Biochemist: The target is an RNA polymerase sigma-70 region 4 domain-containing protein, or one domain of it: MGIKQELKDLKNLNNLIKVMESENMIEIVEDLTKRKNETIAKIYNLNDSELIEIMLLRHFDGLTWDEISSKTGFSKSKLMTLNKRAMDKLKS

The starting design is an antibody Fv: VH: EVQLVQSGAEVKKPGSSVKVSCKASGGTISDYDNSWVRQAPGQGLEWMGGIIPKYGIVNYAQKFQGRVTITADESTSTAYMELSSLRSEDTAVYYCARFPLFLYGKEYQFHSWGQGTLVTVSS VL: NFMLTQPHSVSESPGKTVTISCTRSSGGTGPMQDYWYQQRPGSAPTTVIYRDDKRPSGVPDRFSGSIDSSSNSASLTISGLKTEDEADYYCQSLDGSLQNYVFGGGTKLTVL

Computed backbone of the complex, before any changes:
Amino acid sequence: MGIKQELKDLKNLNNLIKVMESENMIEIVEDLTKRKNETIAKIYNLNDSELIEIMLLRHFDGLTWDEISSKTGFSKSKLMTLNKRAMDKLKS
Amino acid sequence: EVQLVQSGAEVKKPGSSVKVSCKASGGTISDYDNSWVRQAPGQGLEWMGGIIPKYGIVNYAQKFQGRVTITADESTSTAYMELSSLRSEDTAVYYCARFPLFLYGKEYQFHSWGQGTLVTVSS
Amino acid sequence: NFMLTQPHSVSESPGKTVTISCTRSSGGTGPMQDYWYQQRPGSAPTTVIYRDDKRPSGVPDRFSGSIDSSSNSASLTISGLKTEDEADYYCQSLDGSLQNYVFGGGTKLTVL
């Protein structure tokens, strides 16, 4: 599974974990949580707070680039540069 | 305003473990770095580690790696720090502190500190 | 990883101004974001400056913070010193690595 798909799945994965927890689906929750944590660990391994913050806001919190720009104060052109740098690093 | 209320002072023998709790009243712990900082008598502040429950991330300072375990219970808004294999030099006041999760932007959550928990390690 | 260096102690007379420095080592990356904590004897630390130069509600405006990017340092300035300002002061900085939170060694302020 490629990093683009892992990032795309991340928000939905978190929402699904919450639903399965409320239904006491213990083994499923453990598997989904492991997947979530593995993807988040890859984001933290970027070892760059600007990259980490925008990737979490974008892919975990599901914010649009306009919303991220408003929240962080980063320009949209800076966000696109940061996104490219993050994706290049994550692709190994 | 969020208040961080810690468990009471403890006296421990060398080789044992201690577990300190930190309850956040009036707020949640999920969206914050719930950190632990200690201060030995007459010494400065030393970060031990922290947990971000929202992301399932736990970070430990290298000095404490292998001896410290930090956990959280979101349902009770309580964070825990357990330090094992205690030695006399672990005698200190242990603080919980709630640090902001995100560093950039106009929004800022105030740093909150618990009242501190004295742990005394003696024979 | 990086270290923060503060003077061990400073002293000044009531009514005067003191500045406490906090210098980040070359190991730090990204913009310096700096916080200052005051700790009176027997008490938990309290925040007097956050995000470089901002004061929490209830902190007097005689407390101010600044960043000097060219020297990779932060400063806490306390004007109109009062005897109640006598305390230990700690800087804390965050940088782009997010590996560890780093505290300075602390500065003992004596008001004579």

How does it sit on the target?

Structural biologist: Every structure and outcome here is a computed view of the interface, not a laboratory measurement. H: and L: mark heavy- and light-chain residues, target residues have no prefix, and numbering runs sequentially along each chain.

In CDR-H2, H:Y55 lies against I40, L56 and F60 and hydrogen-bonds to D61. H:K54 forms a salt bridge with D61, and H:I57 touches I40 and Y44. In CDR-H3, H:F102 rests on E53, L56 and L57, while H:Y104 reaches S49, E50, E53 and F74. CDR-L3 meets D48, S49 and I52. Each variant is compared with the template, the best design so far.

Biochemist: Say whether H:Y104M raises binding.

Structural biologist: It doesn't; it's predicted to lower it. Methionine keeps contact with E53, including the backbone hydrogen bond, but gives up the bond to S49 and the packing against S49, E50 and F74. In this setting, a flexible chain without a hydroxyl seems a poor substitute for tyrosine.

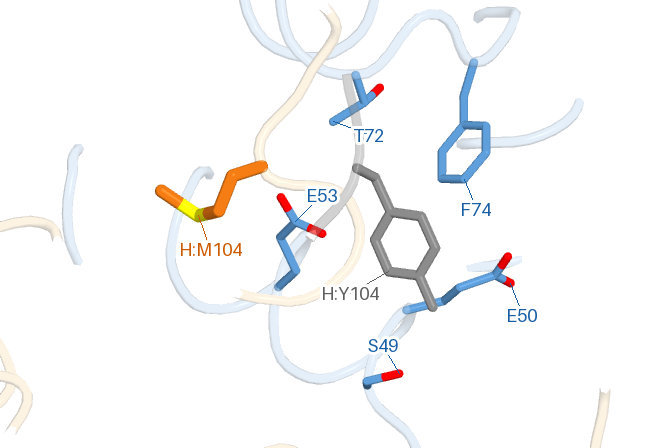
H:Y104M, with the old side chain gray, the new one orange, and target residues S49, E50, E53, T72 and F74 blue. Throughout, dashed lines are the polar contacts of just the one model drawn; some don't hold up in repeat predictions, and the text doesn't count them.

Biochemist: How does H:G56R change affinity for the target?

Structural biologist: It probably lowers it, by the prediction. Glycine only grazes N37, whereas arginine makes a backbone hydrogen bond to K36. But the binder shifts, separating H:K54 from F60 and H:Y55 from I40, and breaking the bond from H:Y104 to S49. Accommodating arginine may cost more than the new bond returns.

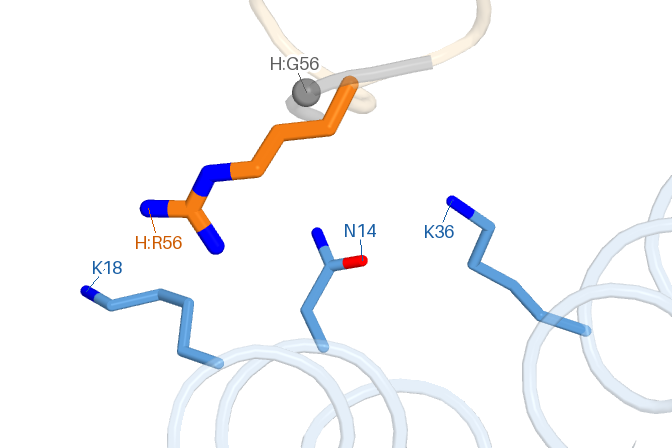
H:G56R with target residues N14, K18 and K36, the old binder overlaid on the new pose.

Biochemist: Verdict on L:M32N?

Structural biologist: Beneficial, as modelled. This CDR-L1 methionine has no stable partner. Asparagine hydrogen-bonds to D48, makes a backbone bond to S49 and lies against E50. A short amide plausibly suits that polar patch, outweighing the loss of H:F102's contact with L57 and L:G96's bond to D48. This variant becomes the template.

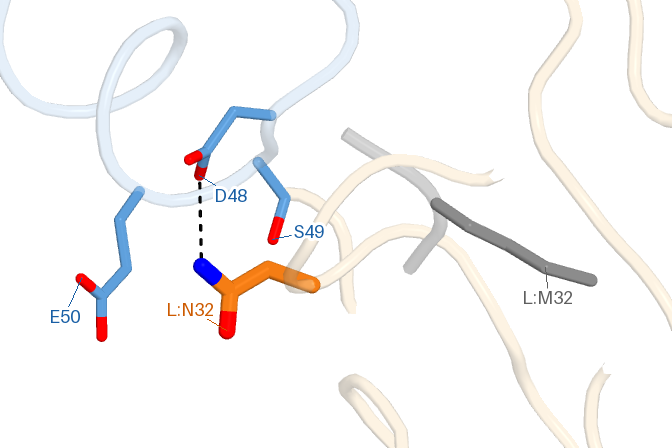
L:M32N with target residues D48, S49 and E50, the old binder overlaid on the new pose.

Biochemist: Does L:L98G weaken binding?

Structural biologist: Yes, it's predicted to. In the current template this CDR-L3 leucine has no lasting contact with the target, and glycine merely brushes Y44. H:F102 even regains L57, so the contacts don't explain the decline. The template keeps leucine.

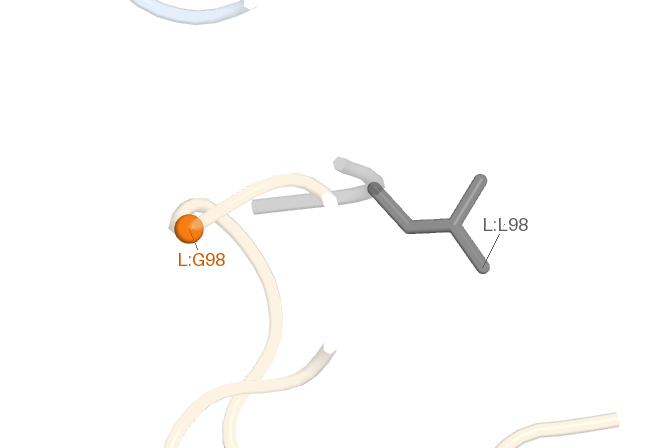
L:L98G, the old binder overlaid on the new pose, with no target residue near enough to draw.

Biochemist: Would H:Y55L, L:P31N and L:L98G together hurt how this binder sticks?

Structural biologist: No, they're expected to help, actually. H:L55 gives up tyrosine's contacts with D61, keeps L56, F60 and a backbone bond to K36, and adds I40 and Y44, a largely hydrophobic surface that should suit leucine. Next door, H:G56 gains a backbone bond to K36, though H:I57 loses Y44.

Where L:P31 only skims the target, asparagine sits against N47, hydrogen-bonds to its backbone and pairs backbone to backbone with S49. L:G98 makes only glancing contact. The gain can't be assigned to any one change, and all three enter the template.

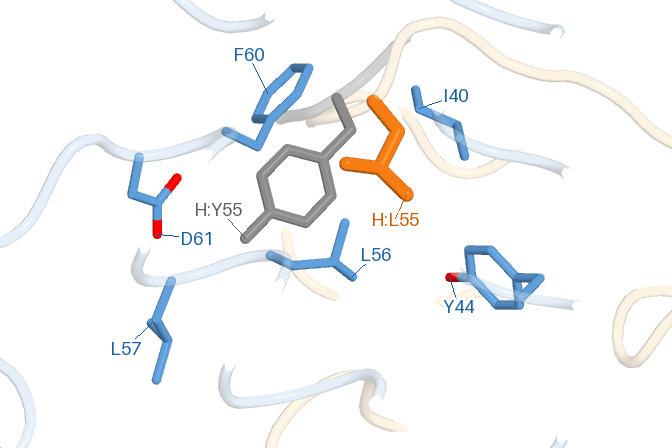
H:Y55L with target residues I40, Y44, L56, L57, F60 and D61.

Biochemist: Quick question: does H:I57S make it bind better?

Structural biologist: No, it's predicted to bind worse. Isoleucine leans on I40, while the small, polar serine finds no steady partner. Losing that hydrophobic contact is the likely cost.

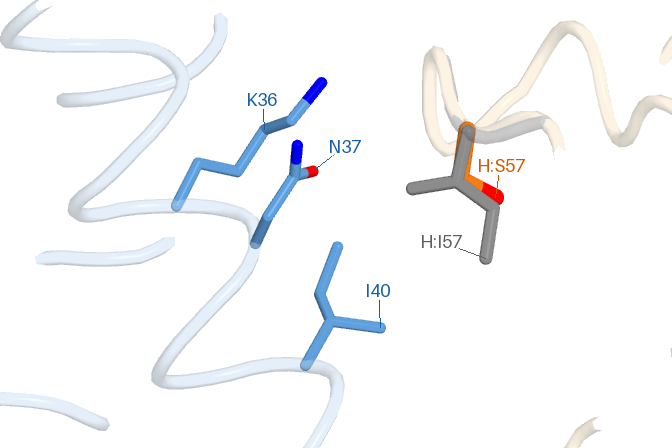
H:I57S with target residues K36, N37 and I40.

Biochemist: Say whether H:F102Y raises binding.

Structural biologist: It does, in the prediction. The ring still lies across E53, L56 and L57, and now also reaches D61 and hydrogen-bonds to it. Tyrosine's hydroxyl apparently gives the carboxylate a partner without sacrificing any packing. In the light chain, L:N31 adds contact with D48 and L:G96 a backbone bond to N45. This is the new template.

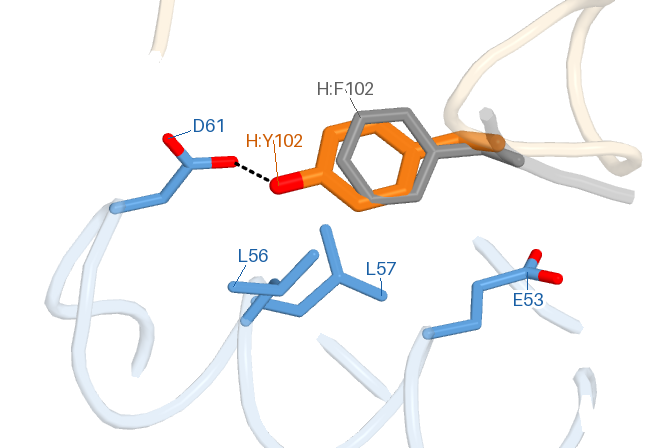
H:F102Y with target residues E53, L56, L57 and D61.

Biochemist: How do H:L101F, H:L103W and H:Y104R together change affinity?

Structural biologist: They probably lower it, and the computed drop is large. H:F101 keeps L56 and adds Y44. H:W103 trades a backbone bond to E53 for packing against E53 and T72 and bonds to the backbone of K71 and T72. However, H:Y104, which by now rests on L57, K71 and T72, becomes an arginine with no stable contact, and H:L55 loses Y44. The bulkier loop may fit poorly, but no single change can be blamed.

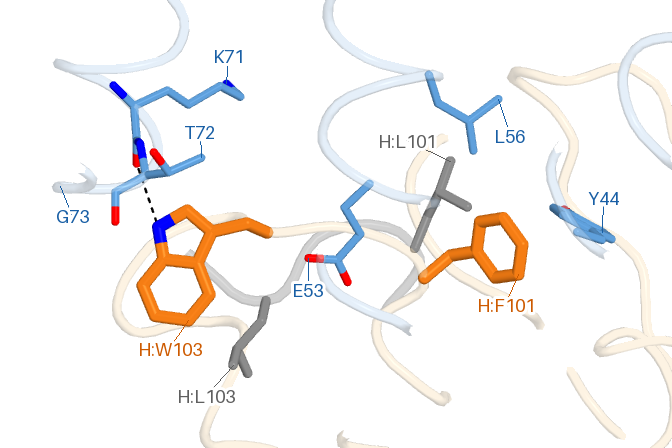
H:L103W and H:L101F with target residues Y44, E53, L56, K71, T72 and G73.

Biochemist: Verdict on H:I57H, L:N31H and L:S97I together?

Structural biologist: Strongly detrimental, as modelled. H:H57 leaves I40 for a hydrogen bond to N37. L:H31 bonds to N47 and S49 through its backbone but lacks asparagine's side-chain bond, and L:I97, like serine, hardly reaches the target. Some light-chain contacts appear, while the bonds from L:D95 to N47 and L:G96 to N45 go, as does H:L55's contact with Y44. Losing I40 echoes H:I57S, though this variant can't separate the causes.

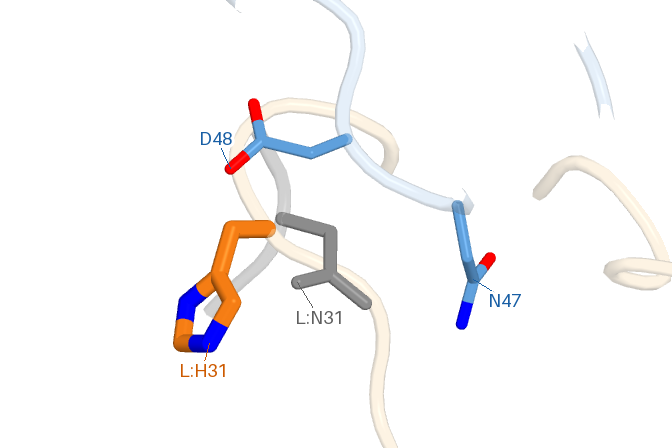
L:N31H with target residues N47 and D48.

Biochemist: Does H:Y102I weaken binding?

Structural biologist: Yes, predicted binding falls sharply. The pose shifts, and isoleucine ends up against S49 with a backbone bond to Y44, away from tyrosine's site on E53, L56, L57 and D61. Despite new contacts elsewhere, H:K54 loses its salt bridge and H:L55 loses I40 and L56. That suggests the tyrosine helps hold both heavy-chain loops in place on the target.

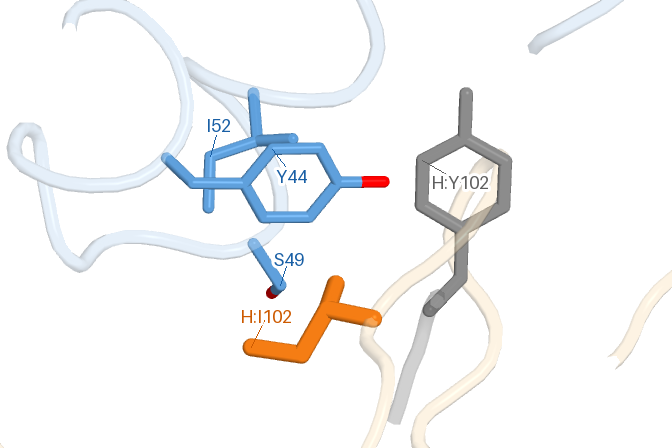
H:Y102I with target residues Y44, S49 and I52, the old binder overlaid on the new pose.

Biochemist: Would H:Y102H hurt how it sticks?

Structural biologist: Yes, it's predicted to hurt. Histidine only grazes E53, losing L56, L57 and D61, and H:L101 also comes off L56. Although aromatic, its ring is probably too small and polar to cover the leucines and reach the aspartate.

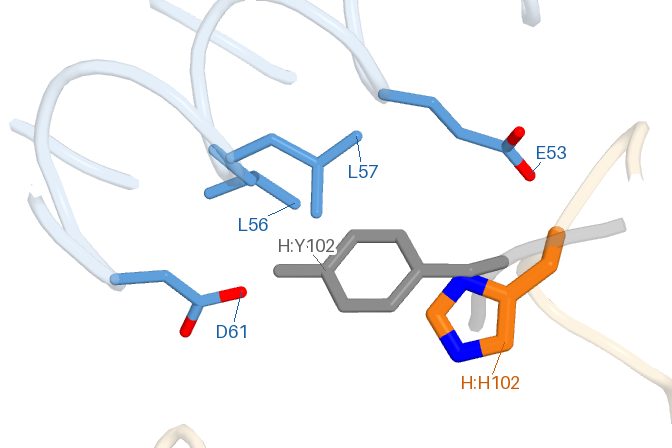
H:Y102H with target residues E53, L56, L57 and D61.

Biochemist: Does H:L103N make it bind better?

Structural biologist: No, predicted binding stays about the same. Both residues hydrogen-bond to E53 through the backbone, which may be why such different side chains serve equally well. The template keeps leucine.

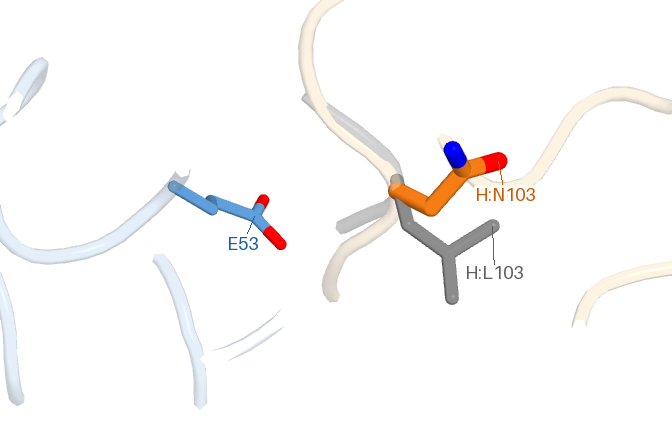
H:L103N with target residue E53.

Biochemist: Say whether H:G56A raises binding.

Structural biologist: It doesn't; computed binding is flat. The backbone bond to K36 survives, though H:Y104 loses L57. A methyl group seems tolerable where arginine, in an earlier template, shifts the pose. Glycine stays.

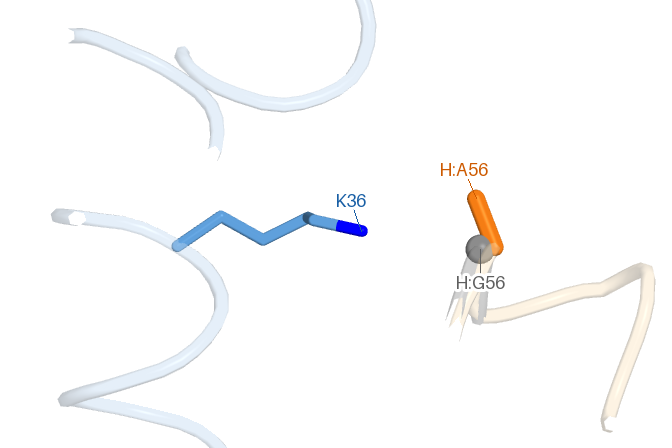
H:G56A with target residue K36.

Biochemist: How does the reversion H:L55Y change affinity?

Structural biologist: It's expected to lower it a great deal. Tyrosine still touches I40, Y44, L56 and F60, but the backbone bonds to K36 vanish both here and at H:G56, and H:L101 and H:Y102 lose L56. The larger ring may crowd the surface that the two loops share. This isolates the value of leucine, at least alongside H:Y102.

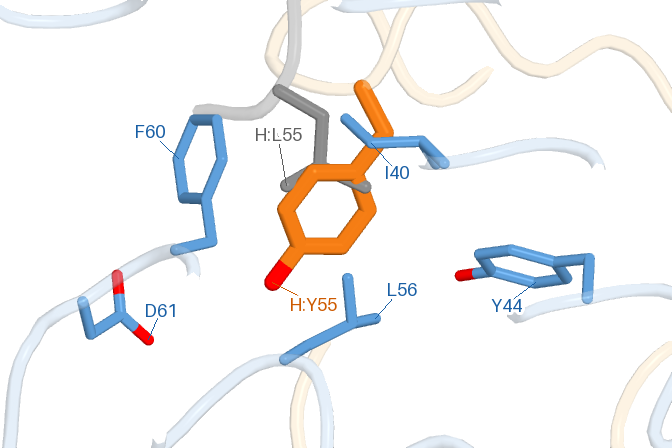
H:L55Y with target residues I40, Y44, L56, F60 and D61.

Biochemist: Verdict on H:Y104G?

Structural biologist: Neutral, in the prediction. The ring's contacts with L57, K71 and T72 disappear, but glycine makes a backbone bond to E53, H:G105 pairs with the backbone of T72, and H:K54 settles against D61. These may compensate. Methionine's poorer result comes in the starting design, where the ring has different partners, so the needs of this position seem to depend on context. The template keeps tyrosine.

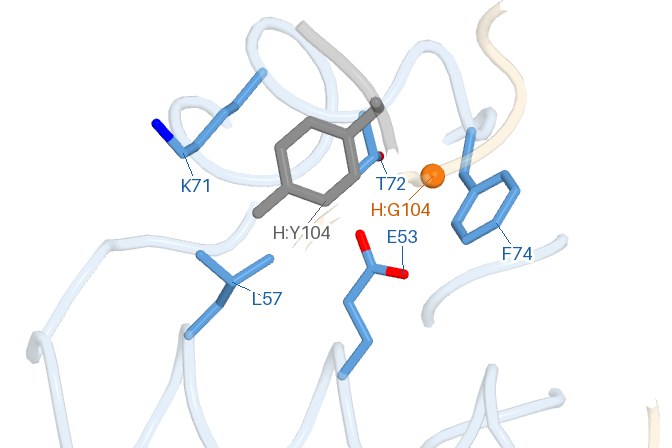
H:Y104G with target residues E53, L57, K71, T72 and F74.

Biochemist: Does H:Y102T weaken binding?

Structural biologist: Yes, the predicted loss is large. Of tyrosine's contacts, threonine retains only a faint touch on E53. H:L101 also loses L56, and L:G96 its bonds to N45 and N47. A hydroxyl apparently does little without a ring to cover the leucines and carry it out to D61.

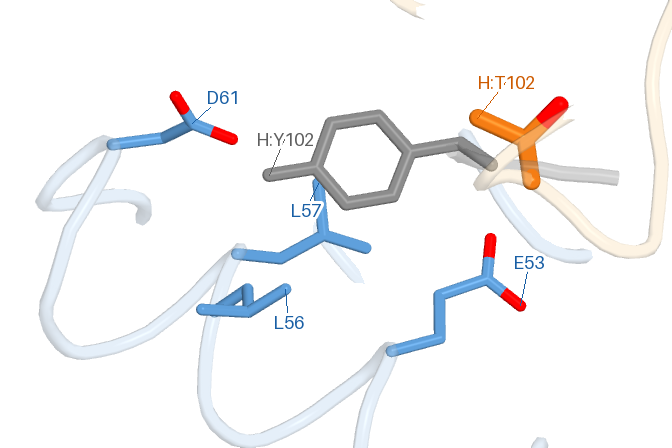
H:Y102T with target residues E53, L56, L57 and D61.

Biochemist: Would L:N31S hurt how it sticks?

Structural biologist: No, the prediction suggests no real effect. Serine keeps the D48 contact and the backbone pairing with S49, and bonds to N47 through its backbone instead of its side chain. L:N32 regains a bond to D48 that the template now lacks, while L:Q33 and L:D95 lose bonds to N47, and L:G96 its bond to N45. The polar network seems able to rearrange at little cost. Asparagine stays.

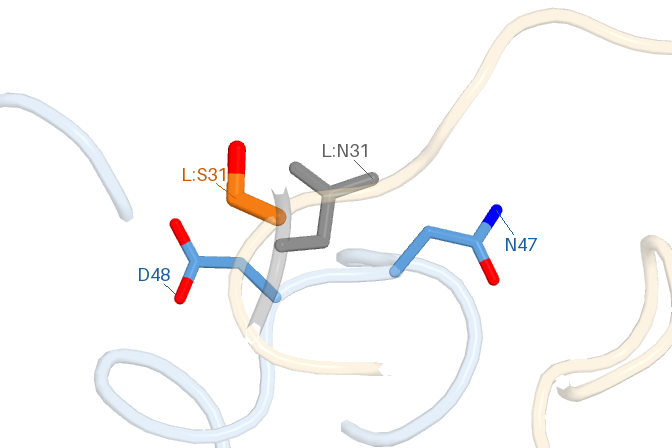
L:N31S with target residues N47 and D48.

Biochemist: Does L:N32Q make it bind better?

Structural biologist: No, modelled binding is about level. The longer amide preserves the backbone bond to S49, which may be what matters here. H:L55 loses I40 and L:G96 its bond to N45, without evident penalty. The template is unchanged.

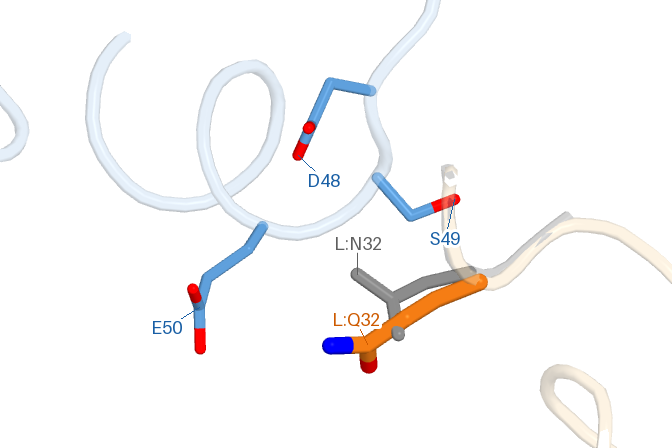
L:N32Q with target residues D48, S49 and E50.

Biochemist: Which design comes out best overall?

Structural biologist: The one carrying H:Y55L, H:F102Y, L:P31N, L:M32N and L:L98G. Its interface is confidently modelled, and it's predicted to bind far better than the start. Its sequence is: VH: EVQLVQSGAEVKKPGSSVKVSCKASGGTISDYDNSWVRQAPGQGLEWMGGIIPKLGIVNYAQKFQGRVTITADESTSTAYMELSSLRSEDTAVYYCARFPLYLYGKEYQFHSWGQGTLVTVSS VL: NFMLTQPHSVSESPGKTVTISCTRSSGGTGNNQDYWYQQRPGSAPTTVIYRDDKRPSGVPDRFSGSIDSSSNSASLTISGLKTEDEADYYCQSLDGSGQNYVFGGGTKLTVL

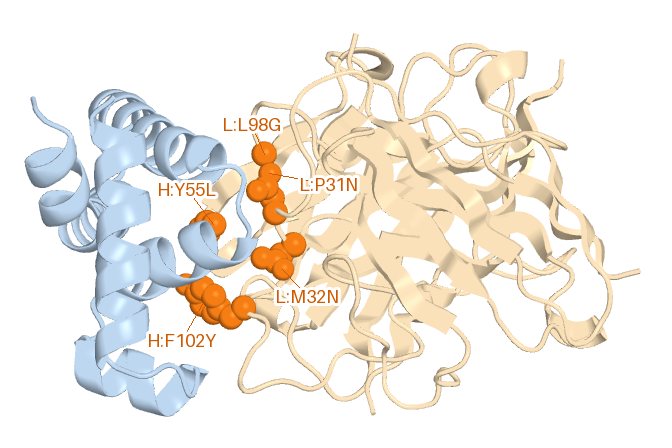
The whole final complex, with the target pale blue, the binder pale orange and the side chains that differ from the start as orange spheres.

Biochemist: So what does this target want from a binder?

Structural biologist: The predictions favor tyrosine at H:102, with its ring across E53, L56 and L57 and its hydroxyl at D61. They also favor leucine at H:55 against I40, Y44, L56 and F60, and a hydrophobic side chain such as isoleucine at H:57 against I40. A salt bridge from H:K54 to D61 and backbone bonds to K36 border that patch.

Around N47, D48 and S49, they favor polar residues and backbone hydrogen bonds: asparagine or serine at L:31, and asparagine or glutamine at L:32. L:Q33, L:D95 and L:G96 extend that network, and L:R51 forms a salt bridge with E53. There is some freedom elsewhere, since asparagine at H:103, glycine at H:104 and alanine at H:56 are each tolerated.

The predictions argue most strongly against isoleucine or threonine at H:102 and against restoring tyrosine at H:55. They also disfavor histidine at H:102, serine at H:57 and enlarging H:101 and H:103 together with arginine at H:104, as well as arginine at H:56 or methionine at H:104 in the starting design.